The target is a MoaD/ThiS family protein from Halobacteria.

Target sequence: MQVEVNCYGAVGEAVGGKSHEMTLEDGATVRTVVERLDERAPGLLDRLLHDDPKPLVVMRNVRHVSIQDGGGTRLEDGDTLALSDPPMPEG

Starting minibinder sequence: SLNAPGNMSFQQYMDRKEMIFEESKIAMRKSKDRPRLFAEIKQLAKESGVVFTEKELKEIENAQ

Modelled complex:
Amino acid sequence: MQVEVNCYGAVGEAVGGKSHEMTLEDGATVRTVVERLDERAPGLLDRLLHDDPKPLVVMRNVRHVSIQDGGGTRLEDGDTLALSDPPMPEG
Amino acid sequence: SLNAPGNMSFQQYMDRKEMIFEESKIAMRKSKDRPRLFAEIKQLAKESGVVFTEKELKEIENAQ
């Protein structure tokens, strides 16, 4: 299946580009995508799996992916996945 | 407060706004129920603290 992966802000800088098209096997998940990007940006997978101190914001088709099973969310052909840093409140 | 705190917080807001804006247009182009999706996008923006202008909302709504 084909998935478009859009990395915003510092995530895009860390992975070496904003837009990535990926060919994935059937049954691939959000975790599958982030595992591939982790090769370019080590630590990105840890941010997906752990909410503290710097979780990864993930949207699938403009819907936030649940932090409970976020990595386990299955993808479909033609899906768009967006990755970014969380907002960083100072207070 | 007259100004937002720190350049990093402003940049994070702008990055978040860009993400929601561009991803919303992509999703609208693919949607089989554009009015429902547009309503969900407006709710997402509100929940995310992102403010779109009328021009930006129209651009999302009319994305082709």
């Amino acid at each position: 299946m084909q998935v478009e992966v859009n990395c915003y802000g510092a995530v895009g800088e860390a992975v070496g580009g904003k837009s990535h098209e990926m060919t994935l096997e059937d049954g691939a998940t959000v975790r599958t995508v982030v595992e591939r990007l982790d090769e370019r940006a080590p630590g990105l997978l840890d941010r997906l799996l752990h909410d503290d101190p710097k979780p990864l914001v993930v949207m699938r088709n403009v819907r936030h992916v649940s932090i409970q099973d976020g990595g386990g969310t299955r993808l479909e052909d033609g899906d768009t996945l967006a990755l970014s840093d969380p907002p960083m409140p100072e207070g | 407060s007259l100004n937002a705190p720190g350049n990093m917080s402003f940049q994070q807001y702008m990055d978040r706004k860009e993400m929601i804006f561009e991803e919303s247009k992509i999703a609208m182009r693919k949607s089989k129920d554009r009015p429902r999706l547009f309503a969900e996008i407006k709710q997402l923006a509100k929940e995310s603290g992102v403010v779109f202008t009328e021009k930006e909302l129209k651009e999302i709504e009319n994305a082709q």

All structures and binding outcomes here are computed predictions, and none comes from an experiment.

Round 1 makes S9→A + E22→D in the binder's first helix, and predicted affinity increases. Position 9 gives up a faint contact with target E90. The shorter aspartate at 22 still rests against target Y8 and adds a salt bridge to target K18, a plausible source of the gain, though neither change is tested alone. This design becomes the parent, the best so far and the base for further changes.

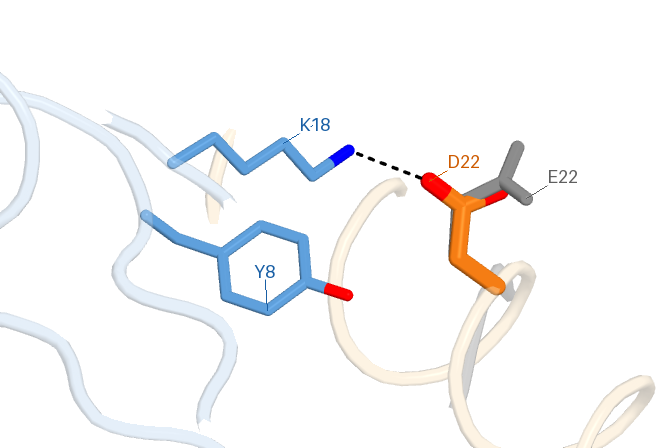
E22→D beside target Y8 and K18, with the old side chain gray, the new one orange and target residues blue. Dashes in these pictures mark polar contacts in a single prediction; the discussion ignores those that don't recur across predictions.

In round 2, Q12→E is expected to hurt. The glutamine only grazes target P86 and M88, while the glutamate lies against P87 and M88 in the same loop. A negative charge near target D85 may cost more than the closer packing returns. The parent keeps Q12.

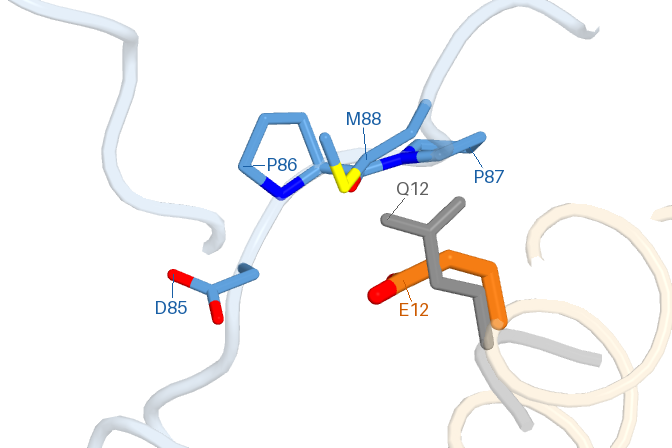
Q12→E with target loop residues D85 to M88.

Round 3 tries I26→M, and predicted affinity decreases sharply. Either side chain sits against T80 on a target strand, so the contacts do not explain the loss. Flexible methionine may be costlier to hold in place than branched isoleucine, which stays.

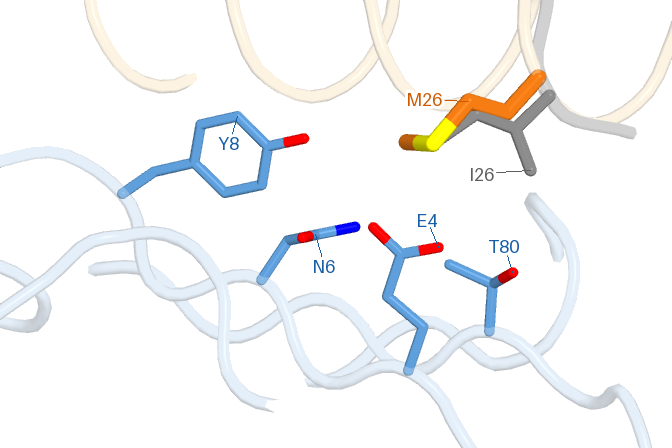
I26→M with target E4, N6, Y8 and T80.

D15→N + E23→Q, in round 4, is expected to help. Binder position 15 makes only glancing contact before and after. Position 23 trades hydrogen bonds with target N6 and Y8 for bonds to the backbone of target N61 and T80. An amide can donate hydrogen bonds as well as accept them, which may suit this site better than a carboxylate. Nearby, binder I20 and L44 gain contact with target M59, and binder D22 hydrogen-bonds to target Y8. The credit cannot be divided, and both changes enter the parent.

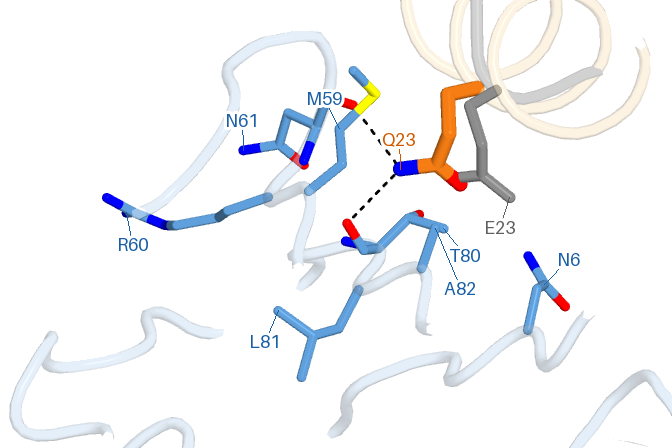
E23→Q among target N6, M59, N61, T80 and A82.

Round 5 brings M8→Y + E40→W and a large decrease in predicted affinity. Binder position 8 loses its packing against target M88. The tryptophan, on the second helix, settles against target V62 and R63, but binder Q23 loses its bond to the target N61 backbone and, along with I20, its contact with target M59. The new packing may come at the expense of the central interface. Neither change is kept.

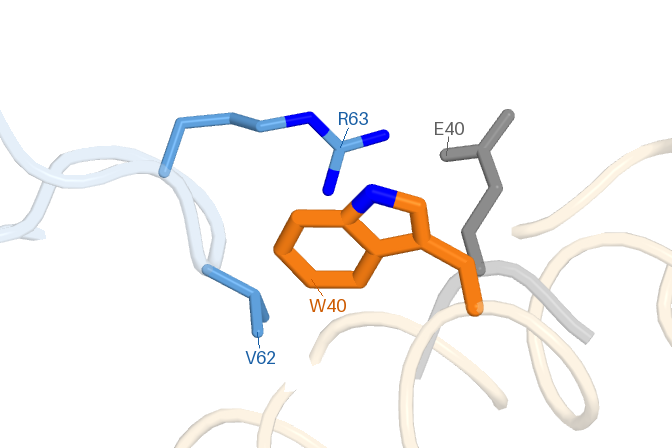
E40→W beside target V62 and R63.

In round 6, A9→T + E18→D is expected to hurt badly. The threonine finds no lasting partner, and the aspartate keeps contact with target Y8 but loses the salt bridge to target K18. The shorter reach at 18 may matter, or the helix may suffer, since both new residues favor helices less than those they replace. The parent stands.

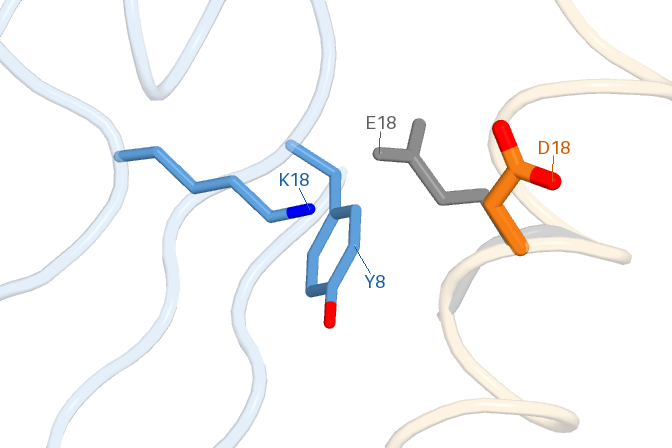
E18→D with target Y8 and K18.

Round 7 introduces Q23→R + S24→N, and predicted affinity falls steeply. In the parent, Q23 fits against target M59, T80 and A82, while S24 just brushes target V62. The variant cannot be placed reliably on the target, so its contacts are unknown. Arginine may be too long and charged for the glutamine's site, but the asparagine could contribute too. Both are discarded.

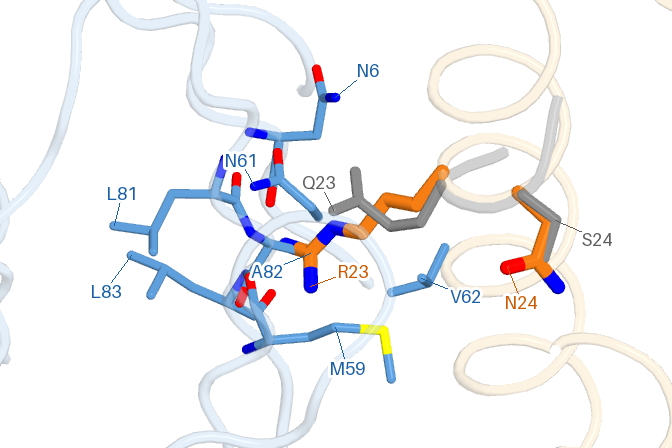
Q23→R + S24→N laid onto the parent's pose, near target M59, N61, V62 and A82.

K17→A, in round 8, lowers predicted affinity greatly. Neither residue keeps any regular contact with the target, so the interface offers no explanation. The lysine might support the binder's own fold or charge balance, and it is retained.

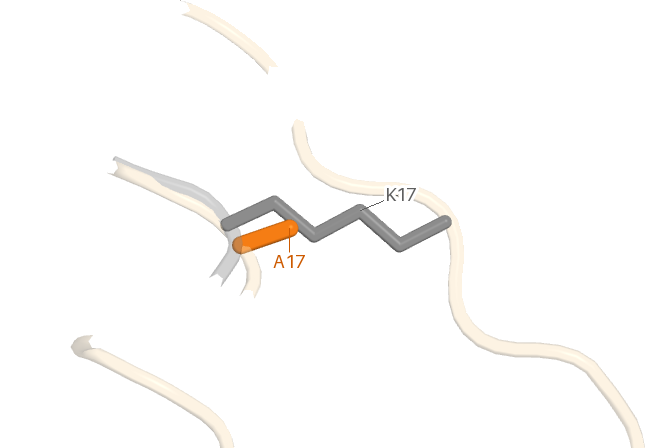
K17→A, with no target residue near enough to draw.

Round 9 pairs E18→P + D22→L, which is expected to hurt severely. Both parent residues lean on target Y8 and form salt bridges with target K18. Neither replacement holds a contact, and the binder adopts a different pose. Proline probably disturbs the helix, while leucine cannot supply the aspartate's polar bonds. The pair is dropped.

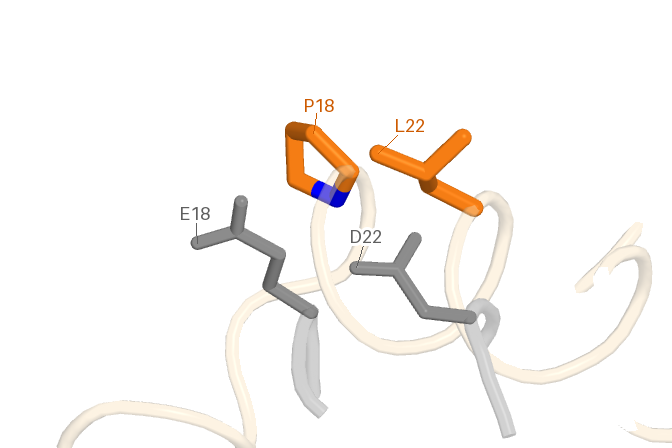
E18→P + D22→L, with the parent laid onto the new pose and no target residue close enough to draw.

With R16→F in round 10, predicted affinity increases. The arginine hardly reaches target P87, whereas the phenylalanine nestles against target V57, H64 and P87. An aromatic ring seems well matched to this patch of nonpolar and ring-shaped side chains. The neighboring loop also engages more fully: binder A9 meets target P89, and binder Q12 contacts target D85 and hydrogen-bonds to the P86 backbone. This single change earns the credit and joins the parent.

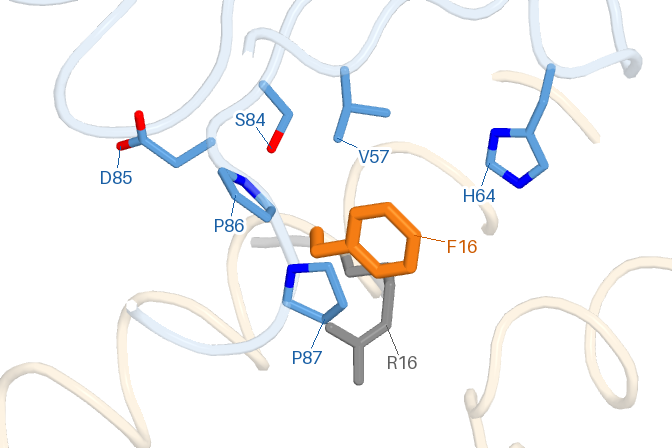
R16→F with target V57, H64 and P87.

Round 11 tests F16→K + K30→R, and predicted affinity drops a long way. Arginine at 30 preserves the hydrogen bond to the backbone of target G78. Lysine at 16 keeps target P87 but loses V57 and H64, and binder A9 and Q12 let go of target P89. The contacts point to position 16 as the likelier cause, without isolating it. The parent is unchanged.

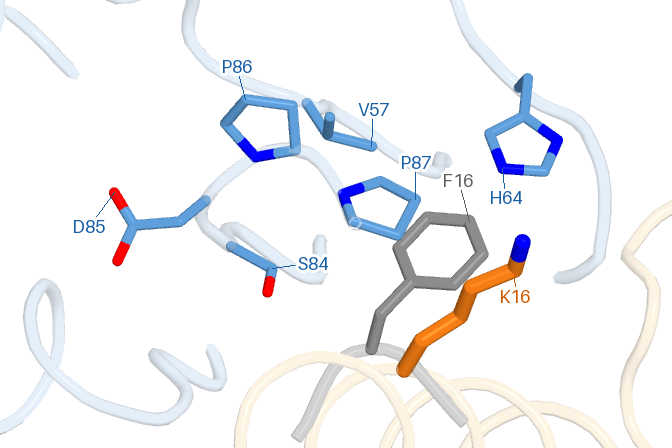
F16→K with target V57, H64 and P87.

In round 12, Q23→P is expected to hurt greatly. No dependable bound arrangement emerges for the variant. Proline lacks the side-chain amide that bonds to the backbone of target N61 and T80, and it probably distorts the helix carrying most of the interface. Q23 stays.

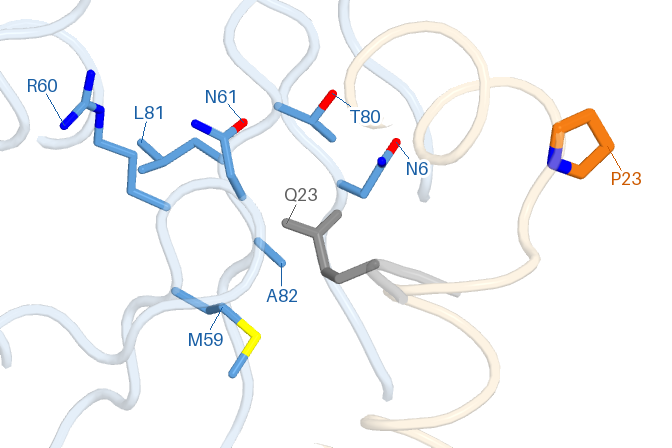
Q23→P laid onto the parent's pose, near target M59, N61, T80 and A82.

Q23→M follows in round 13, and predicted affinity decreases. Methionine is similar in size and fits against target N61, T80 and A82, but the hydrogen bonds to the target backbone are gone. This suggests that filling the space is only part of the glutamine's job, and the parent keeps it.

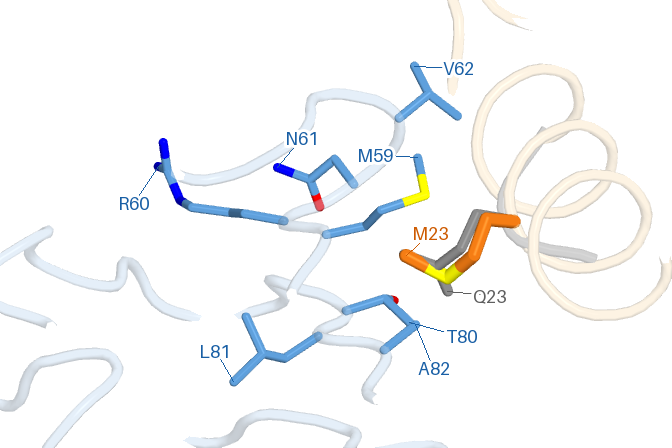
Q23→M among target M59, N61, T80 and A82.

Round 14 combines F16→M + A27→I, with a steep decrease in predicted affinity. Methionine retains target V57 and P87 but misses H64, while isoleucine presses against target N61 and V62, where alanine made little contact. Binder Q12 and Y13 lose their hydrogen bonds to the backbone of target P86 and P87. Losing the ring, adding bulk at 27, or both may shift the helix, and neither change is carried forward.

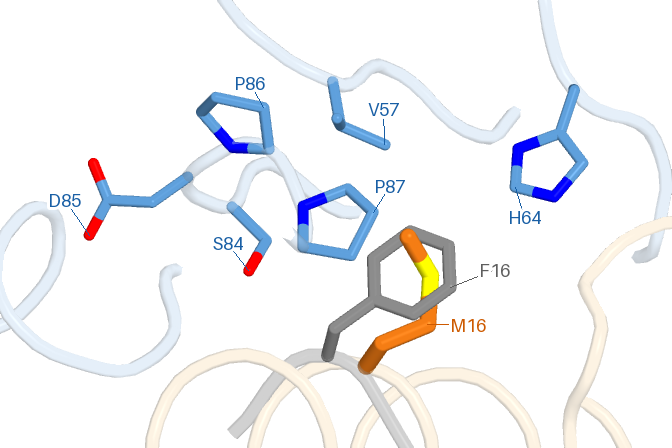
F16→M with target V57, H64 and P87.

Q12→K, in round 15, leaves predicted affinity about the same. The lysine gives up the glutamine's contacts with target D85, P86 and P89, including the backbone hydrogen bond, and instead lies against target M88, close to the like charge of target K54. The contacts do not explain why this costs so little, but the glutamine's bond appears dispensable. The parent remains as it is.

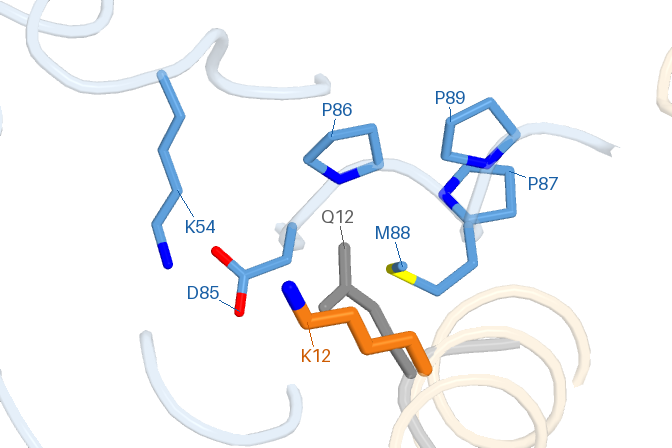
Q12→K with target K54 and the loop from D85 to P89.

Round 16 reverses a charge with E18→R, and predicted affinity is essentially unchanged. Arginine still rests on target Y8, although the salt bridge to target K18 disappears. That bridge therefore seems optional, and its loss alone is unlikely to explain round 6. A long, helix-friendly side chain may matter more here than its charge. E18 stays in the parent.

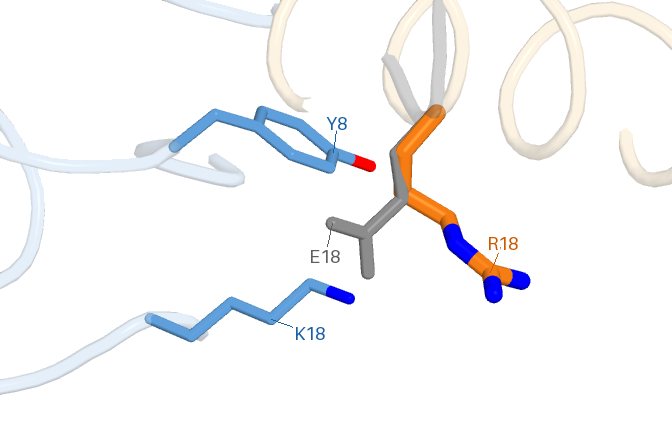
E18→R beside target Y8 and K18.

In round 17, F16→G is expected to hurt. Without a side chain, position 16 loses target V57, H64 and P87 and only skims S84, while binder Q12 loses its bond to target P86. This supports the value of the ring, though glycine may also loosen the helix. F16 is retained.

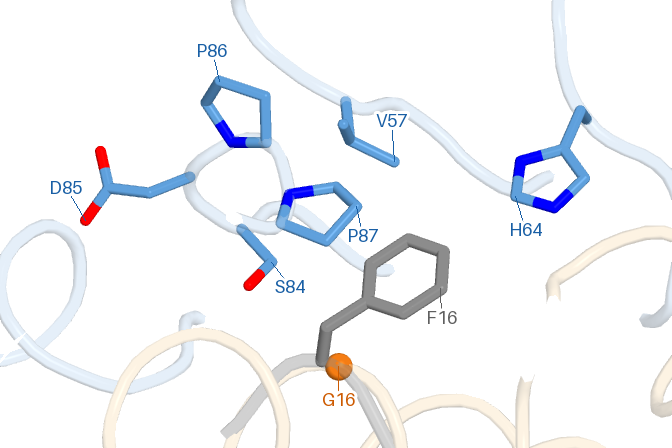
F16→G with target V57, H64, S84 and P87.

Round 18 makes Q12→Y, and predicted affinity holds roughly level. Tyrosine lies along target D85, P87 and P89 without the glutamine's hydrogen bond, and binder M19 gains contact with target V57. Ring packing against the prolines may simply replace what is lost. The change is not adopted.

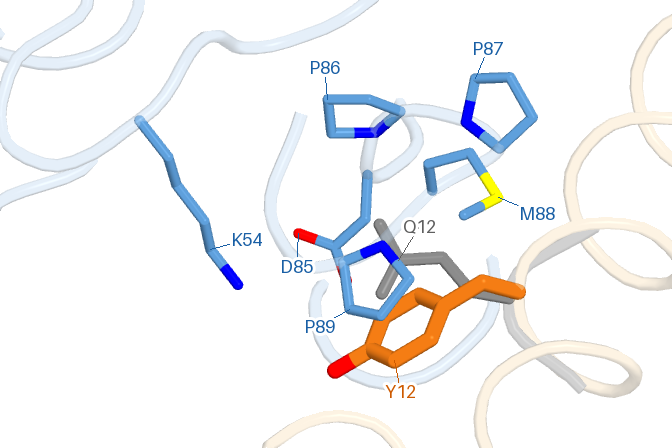
Q12→Y with target D85, P86, P87 and P89.

With Q12→W + M19→L in round 19, predicted affinity decreases sharply. Tryptophan contacts target P87, M88 and P89, leaving D85 and P86. Leucine touches the same target residues as methionine: Y8, M59, A82 and S84. Since position 12 tolerates tyrosine, a poorer fit of branched leucine is a reasonable suspicion, but the contacts do not show it and the bulky tryptophan may be responsible. Both changes are set aside.

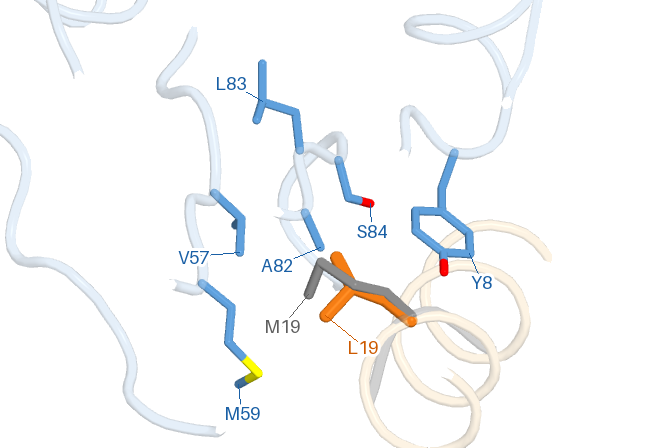
M19→L among target Y8, M59, A82 and S84.

The best design is the parent from round 10, carrying S9→A + D15→N + R16→F + E22→D + E23→Q. Its predicted affinity is far higher than that of the starting design, and its interface is modelled with confidence.

Final sequence: SLNAPGNMAFQQYMNFKEMIFDQSKIAMRKSKDRPRLFAEIKQLAKESGVVFTEKELKEIENAQ

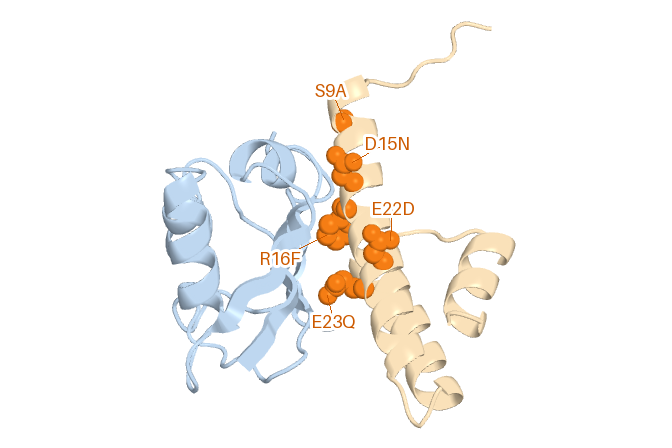
The final complex, with the target pale blue, the binder pale orange and side chains that differ from the start as orange spheres.

Against this target, the predictions favor one helix lying across the strands and reaching the loop from D85 to P89, with the second helix adding binder L44 against target M59 and V62. The clearest preferences are at binder positions 16 and 23. Position 16 does best with an aromatic ring against target V57, H64 and P87. Position 23 does best with a neutral amide that both packs and hydrogen-bonds to the backbone of target N61 and T80.

Around these, the favored binder has isoleucine at 26 against target T80, methionine at 19 over target Y8, M59, A82 and S84, and aspartate at 22 engaging target Y8 and K18. The evidence for 19 and 22 comes only from paired changes. Binder position 18 accepts a long side chain of either charge, and position 12 accepts glutamine, lysine or tyrosine.

The predictions argue against proline within the binding helix, glutamate at 12, and giving up the ring at 16 or the amide at 23. They also favor keeping binder K17, although it has no lasting contact with the target. Added bulk at 27 or 40 deserves caution: in the pairs tried, it brings new contacts, yet existing hydrogen bonds are lost and predicted affinity decreases.